Substitutions in a nanobody against a bacterial exonuclease domain-containing protein

The target, an exonuclease domain-containing protein: MRQIVLDTETTGLEADQGHRIIEIGCLELKDRRQTGHNFWHYLNPDREIDAGAIAVHGLTNEFLADKPRFSMLAKELWDYLAGA

The starting nanobody, numbered sequentially along its chain: QVQLQESGGGLVQAGGSLRLSCAASGSISGIRRMGWYRQAPGKQRELVAAILSGGSTYYANSVKGRFTISRDNAANTVYLQMNSLKPEDTAVYYCNVLVRKTIPLKARYWGQGTQVTVSS

Backbone model:
Amino acid sequence: MRQIVLDTETTGLEADQGHRIIEIGCLELKDRRQTGHNFWHYLNPDREIDAGAIAVHGLTNEFLADKPRFSMLAKELWDYLAGA
Amino acid sequence: QVQLQESGGGLVQAGGSLRLSCAASGSISGIRRMGWYRQAPGKQRELVAAILSGGSTYYANSVKGRFTISRDNAANTVYLQMNSLKPEDTAVYYCNVLVRKTIPLKARYWGQGTQVTVSS
Repeated sequence: MRQIVLDTETTGLEADQGHRIIEIGCLELKDRRQTGHNFWHYLNPDREIDAGAIAVHGLTNEFLADKPRFSMLAKELWDYLAGA
Repeated sequence: QVQLQESGGGLVQAGGSLRLSCAASGSISGIRRMGWYRQAPGKQRELVAAILSGGSTYYANSVKGRFTISRDNAANTVYLQMNSLKPEDTAVYYCNVLVRKTIPLKARYWGQGTQVTVSS
């Protein structure tokens, strides 16, 4: 049985504030064992990250400035989740 | 695995000072952030201060100007200098470390907590 454990970070937690994903981590399991076939990317959110969020997760706009935007990875993520 | 050892808590009179220490050991490569949380009886645990791997600091408004977070990178130790202590600072203080490992999941580690009691 294939399972994906997903973990993300965002620019903040408040609803309706246009927060975006800045890190996506996917760990693949098959029969409850890690396969090593993972999906892990940082993302440039093209917006300011809330100071309170930075204090929790340690990711800054400076660090993310040269990372791909979500649109550049969307197909790859879809393929990964579908088992491609 | 990361092990955290806190020390430096105790009883102090209002206006006094304490310095908390938290030494990290084990699989400590990739520490992204170190910080201190506190929890008073009947209250939610709150972030007090954090220091990022690049040296940037964050403080809760209730402690700004009184508390200073610092780290010794060689010793993998974070400190919280607490000055001008008030009775409302009475809480169990917890060290917390966020490590970015080689797998795509975050690992957060907590110390056992150290009691700080500020008498009026």

All structures and changes in binding described here were computed, not observed in experiments.

Round 1. R32Y+R33K+Y58L was predicted to be harmful. In the starting binder, R32 of CDR1 formed a salt bridge with target E23 and a hydrogen bond to the target's H57 backbone. Binder R33 hydrogen-bonded to the target's V56 backbone, and Y58 of CDR2 lay against target A51, G52 and A55. The variant could not be placed reliably, perhaps because tyrosine cannot replace the charge at position 32.

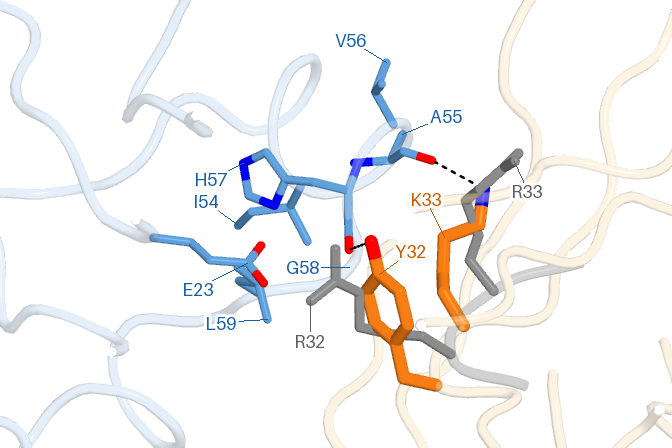
R32Y and R33K near target E23, V56 and H57, with old side chains gray, new ones orange and target residues blue. Here and below, any dashes link polar atoms that lie close in one sampled model; the description keeps to bonds found in a majority of the models.

Round 2. K101I+T102V+K106N, all in CDR3, was also predicted to be harmful. Binder K101 and T102 had only grazed target W40, but K106 had paired with target D7 and E9. No dependable pose emerged, and removing a positive charge from beside those acids was a plausible cause.

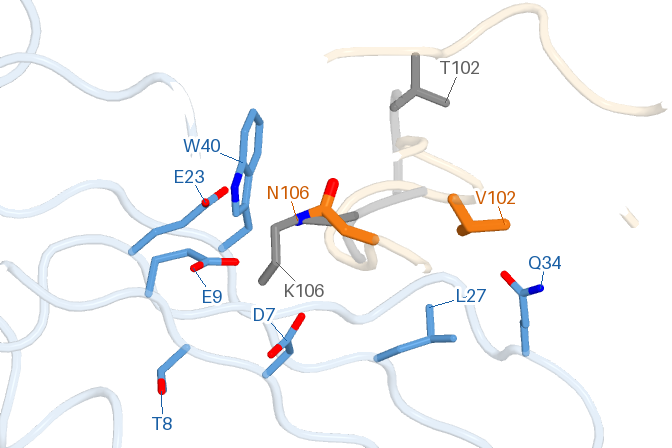
K106N and T102V with target D7, E9 and W40.

Round 3. For R32W+R100E+L105E, the prediction was harmful, again without a trustworthy pose. The binder gave up the R32 salt bridge, and L105, which had rested on target V5 and L27, became charged. R100 had only brushed target W40 and Y42, but adding glutamates near an acidic surface may have caused repulsion.

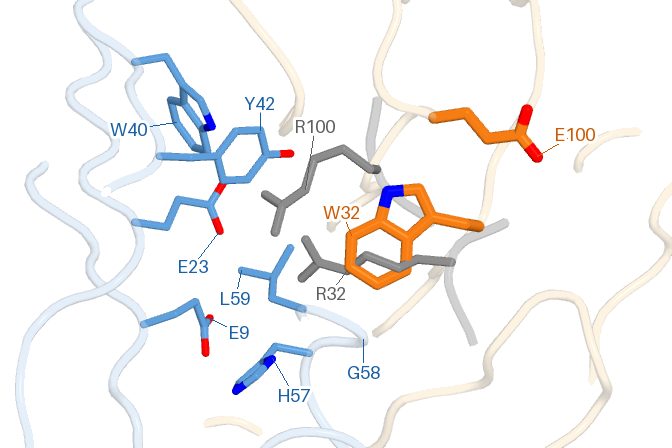
R32W and R100E with target E23, W40 and Y42.

Round 4. R33V+I103P+P104V was predicted to be helpful and became the best design so far. The binder's proline effectively moved back one place: P103 took over the contacts with target G25, N38 and W40, while V104 covered target V5, D7 and L27, and binder L105 let go. V33 lost the arginine's backbone hydrogen bond, and binder R108 left target E9. However, binder R100 gained a salt bridge to target D7, and binder L52 met target G58. The rearranged CDR3 may have fitted the target's strands better.

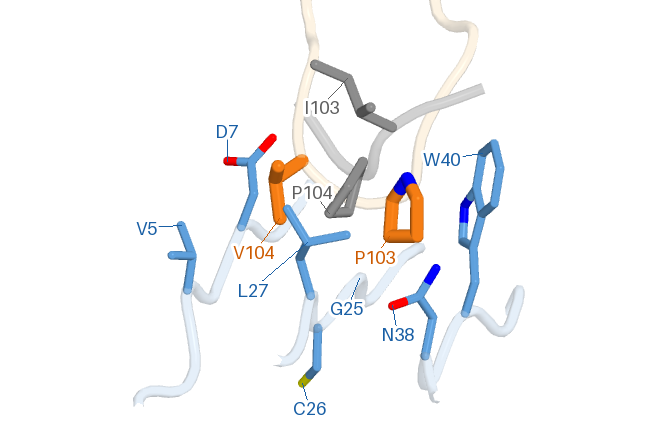
P104V and I103P with target V5, G25, L27 and W40, the old binder laid onto the new pose.

Round 5. R32F+R100E was predicted to be harmful. Both binder arginines had been paired with target E23, and R100 also with target D7. With one charge removed and the other reversed, the complex could not be modelled with confidence, suggesting that these acids needed positive partners.

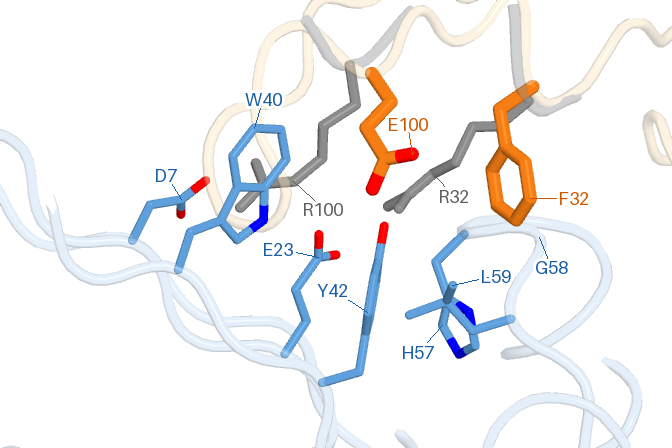
R32F and R100E with target D7 and E23, the variant laid onto the earlier design's pose.

Round 6. L98N+V99I+T102G was predicted to be strongly helpful, and all three substitutions were kept. In CDR3, L98 had leaned on target H57, whereas N98 hydrogen-bonded to the backbone of target A55 and V56. A small amide suits exposed backbone, which probably contributed, since I99 made no lasting contact and G102 still only skimmed target W40. Binder R32 also gained a hydrogen bond to target Y42, and binder V33 and L47 settled against target A55.

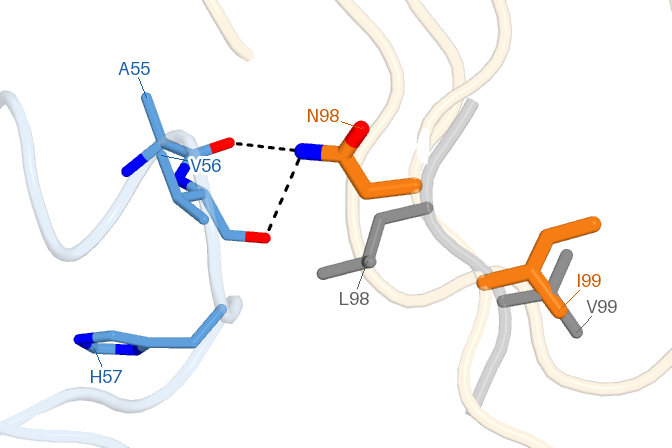
L98N and V99I with target A55, V56 and H57.

Round 7. L52I+G102F+R108Y was predicted to be very harmful. I52 of CDR2 kept its contacts with target I54 and G58, while F102 gained target N38 and W40, and Y108 gained target V56. Yet the pose shifted, and binder V33, L47 and N98 lost their hold on target A55. The added aromatic bulk may have displaced better interactions.

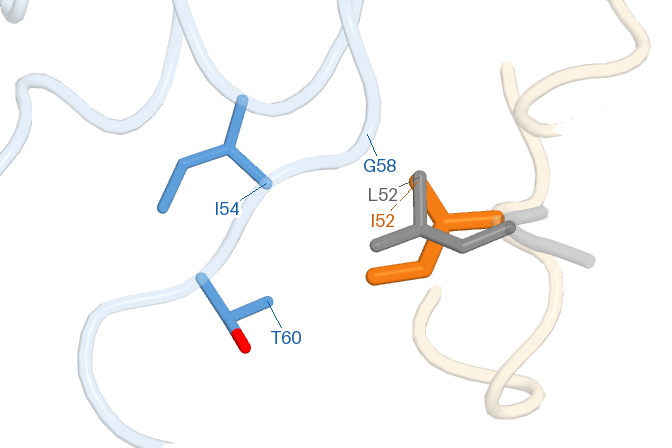
L52I with target I54, G58 and T60.

Round 8. V33R+G102T+P103I, which restored three starting residues, came out as very harmful in the prediction. Binder V33 had touched target A55, G102 had skimmed target W40, and P103 had covered target G25, C26, N38 and W40. No credible pose remained. With position 104 now valine, losing P103 left this stretch without a proline, possibly loosening it.

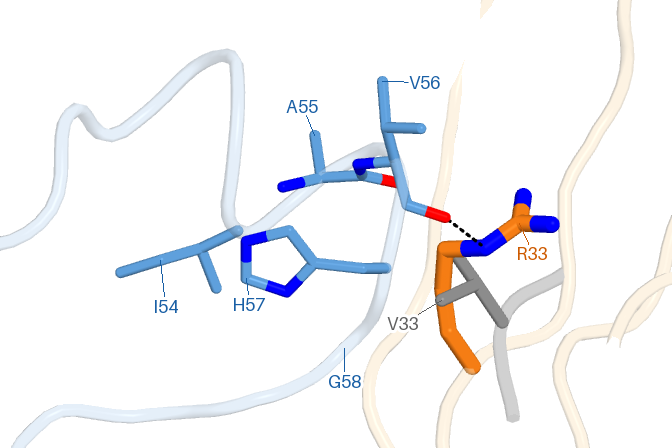
V33R with target A55, V56 and H57.

Round 9. Y58I+R108S was predicted to be helpful, giving a new best design so far. Binder I58 sat against target I54 as the tyrosine had, a natural pairing of aliphatic side chains. S108 gave up the arginine's faint contact with target V56, and binder N98 now nestled against that valine. These small contact changes did not clearly explain the gain.

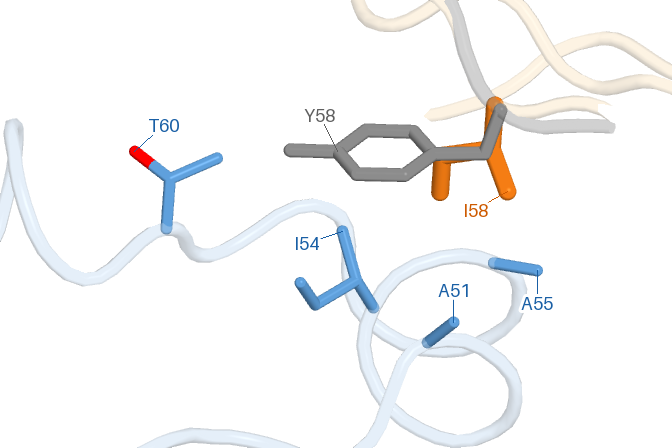
Y58I with target A51, I54 and A55.

Round 10. N98L+V104T+K106R was predicted to be very harmful. Binder L98 returned to target H57, giving up the hydrogen bonds to the target's A55 and V56 backbone. The more polar T104 lost target L27, while R106 preserved the salt bridges to target D7 and E9. The result fitted a role for the asparagine, without isolating it.

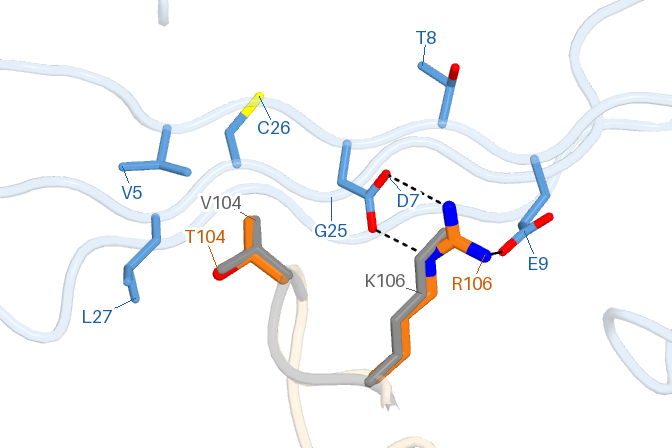
V104T and K106R with target V5, D7, E9 and L27.

Round 11. The prediction for R32G+G102V+V104A was again very harmful. Glycine erased binder R32's links to target E23, Y42 and H57, and A104 seemed too short to reach target V5, C26 and L27. V102 gained contact with target W40, but binder R100 lost its salt bridge to target D7.

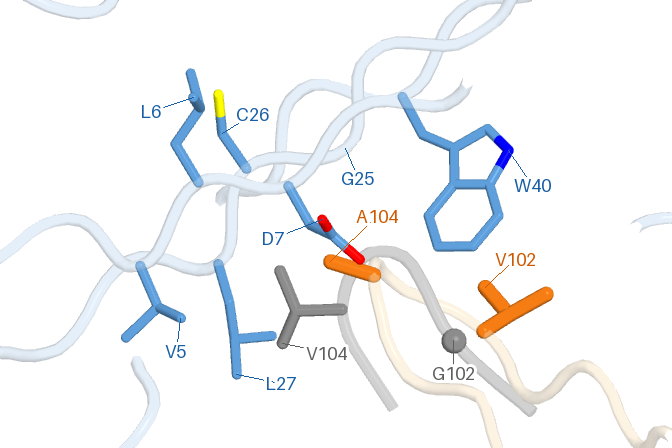
V104A and G102V with target V5, L27 and W40.

Round 12. S29F+K101R+A107Y was predicted to be harmless, though no improvement, and was not kept. Binder positions 29 and 107 had no stable target contact before or after, and position 101 lost only a glancing one with target W40. Lying outside the main interface probably let them accept larger side chains.

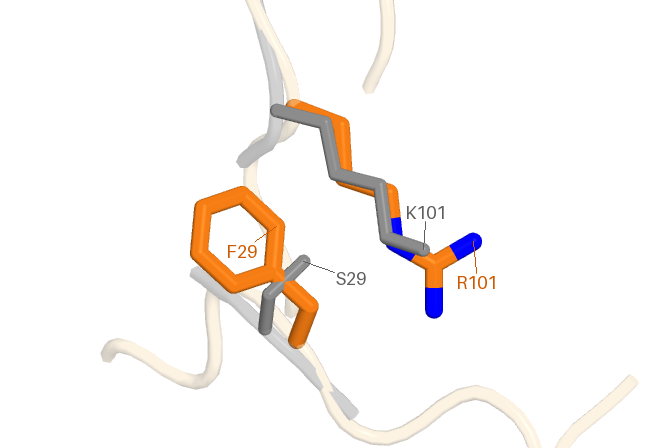
K101R and S29F, with no target residue close enough to be drawn.

Round 13. R32D+I58F+V104I was predicted to be very harmful. Binder F58 stayed on target I54, and I104 spread onto target L6 and G25 while leaving C26. But D32, now carrying the same charge as target E23, made no lasting contact, and binder R100 lost target D7. Extra hydrophobic contact apparently could not make up for the lost polar interactions.

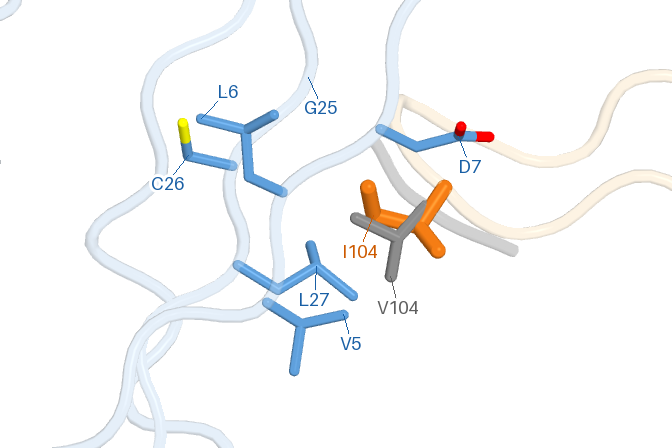
V104I with target V5, L6, G25 and L27.

Round 14. A50V+P103T+V104T was likewise predicted to be very harmful. V50 of CDR2 still touched target A55, but T103 lost target C26, and T104 lost target V5 and L27. Binder R32 and N98 each lost a hydrogen bond to the target backbone. Polar hydroxyls may have suited the hydrophobic patch poorly, though crowding by V50 was also possible.

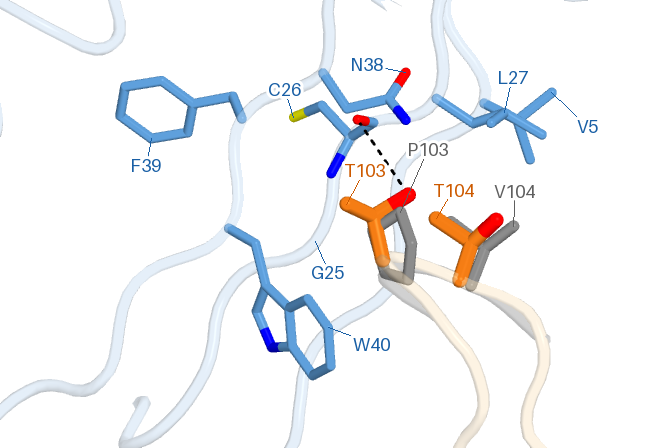
P103T and V104T with target V5, C26, L27 and W40.

Round 15. With R32Y+I58Y+V104T, the predicted effect was strongly harmful. Binder Y58 kept target I54 and T104 lost target C26, while Y32 retained none of the arginine's interactions. Binder R100 moved from target D7, E23 and W40 toward H57 and L59, suggesting that the charged network had come apart.

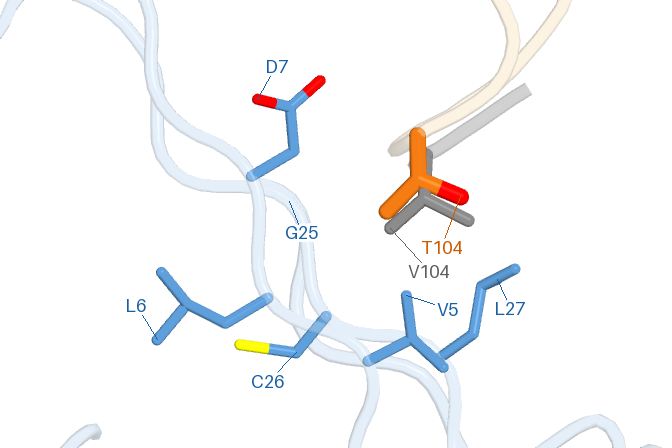
V104T with target V5, D7, C26 and L27.

Round 16. N98Y+P103F was predicted to be very harmful. Binder Y98 lay against target V56 and H57 without the asparagine's backbone hydrogen bonds. F103 reached target L27 but lost C26 and N38. Binder R32 also lost target Y42, and binder R100 lost target D7, so the large rings may have disturbed their neighbours.

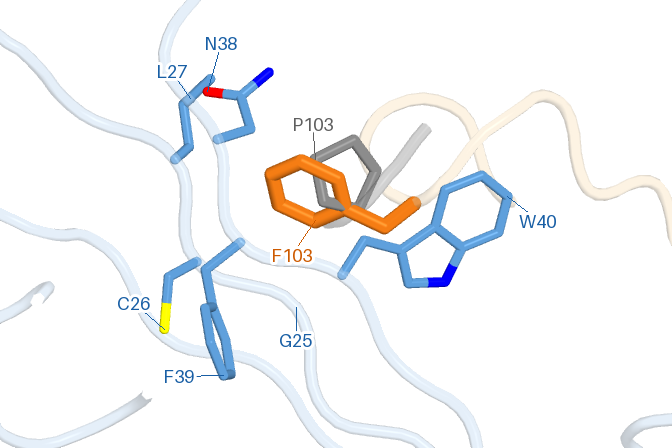
P103F with target G25, L27, N38 and W40.

Round 17. R32Y+P103L+V104T was predicted to be very harmful too. Binder Y32 again found no stable partner, L103 traded target C26 for L27, and T104 retained only target L27. Binder R100 lost its salt bridge to target D7, and binder N98 its hydrogen bond to target V56. The damage probably reflected several losses together.

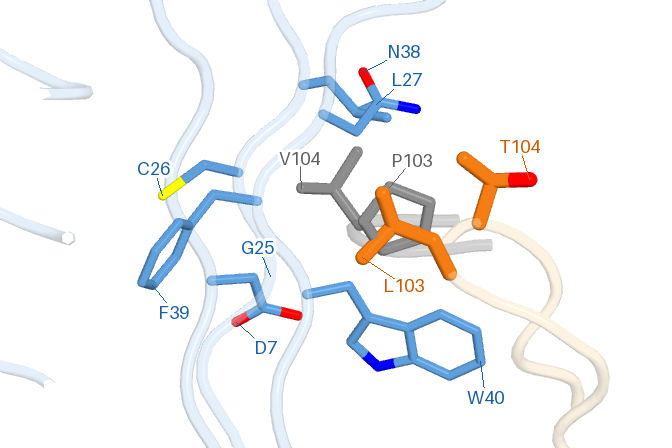
P103L and V104T with target D7, C26, L27 and W40.

The best design overall came from round 9 and carried R33V+Y58I+L98N+V99I+T102G+I103P+P104V+R108S. It had a confidently modelled interface and was predicted to be a large improvement on the start.

Its sequence: QVQLQESGGGLVQAGGSLRLSCAASGSISGIRVMGWYRQAPGKQRELVAAILSGGSTIYANSVKGRFTISRDNAANTVYLQMNSLKPEDTAVYYCNVNIRKGPVLKASYWGQGTQVTVSS

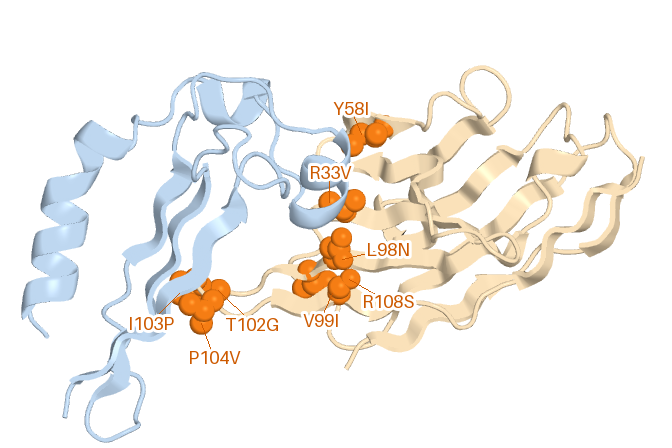
The whole final complex, with the target pale blue, the binder pale orange and side chains that differ from the start as orange spheres.

Because substitutions always came in groups, the lessons for individual positions were inferences. The predictions favored positive charge at binder R32, R100 and K106, facing the target's acidic D7, E9 and E23, with R32 also hydrogen-bonding to target Y42 and H57. They favored a small amide, binder N98, against the backbone of target A55 and V56. On the target's strands, they favored compact hydrophobic residues: binder P103 against G25, C26, N38 and W40, and binder V104 against V5, C26 and L27. Around target I54 and A55, they favored the aliphatic binder residues V33, L47, A50, L52 and I58.

The predictions argued against removing or reversing those positive charges, replacing N98 with a hydrophobic side chain, and changing the P103 and V104 pair. Every variant that enlarged binder G102 also fared worse, whereas positions 29, 101 and 107 tolerated change without predicted benefit.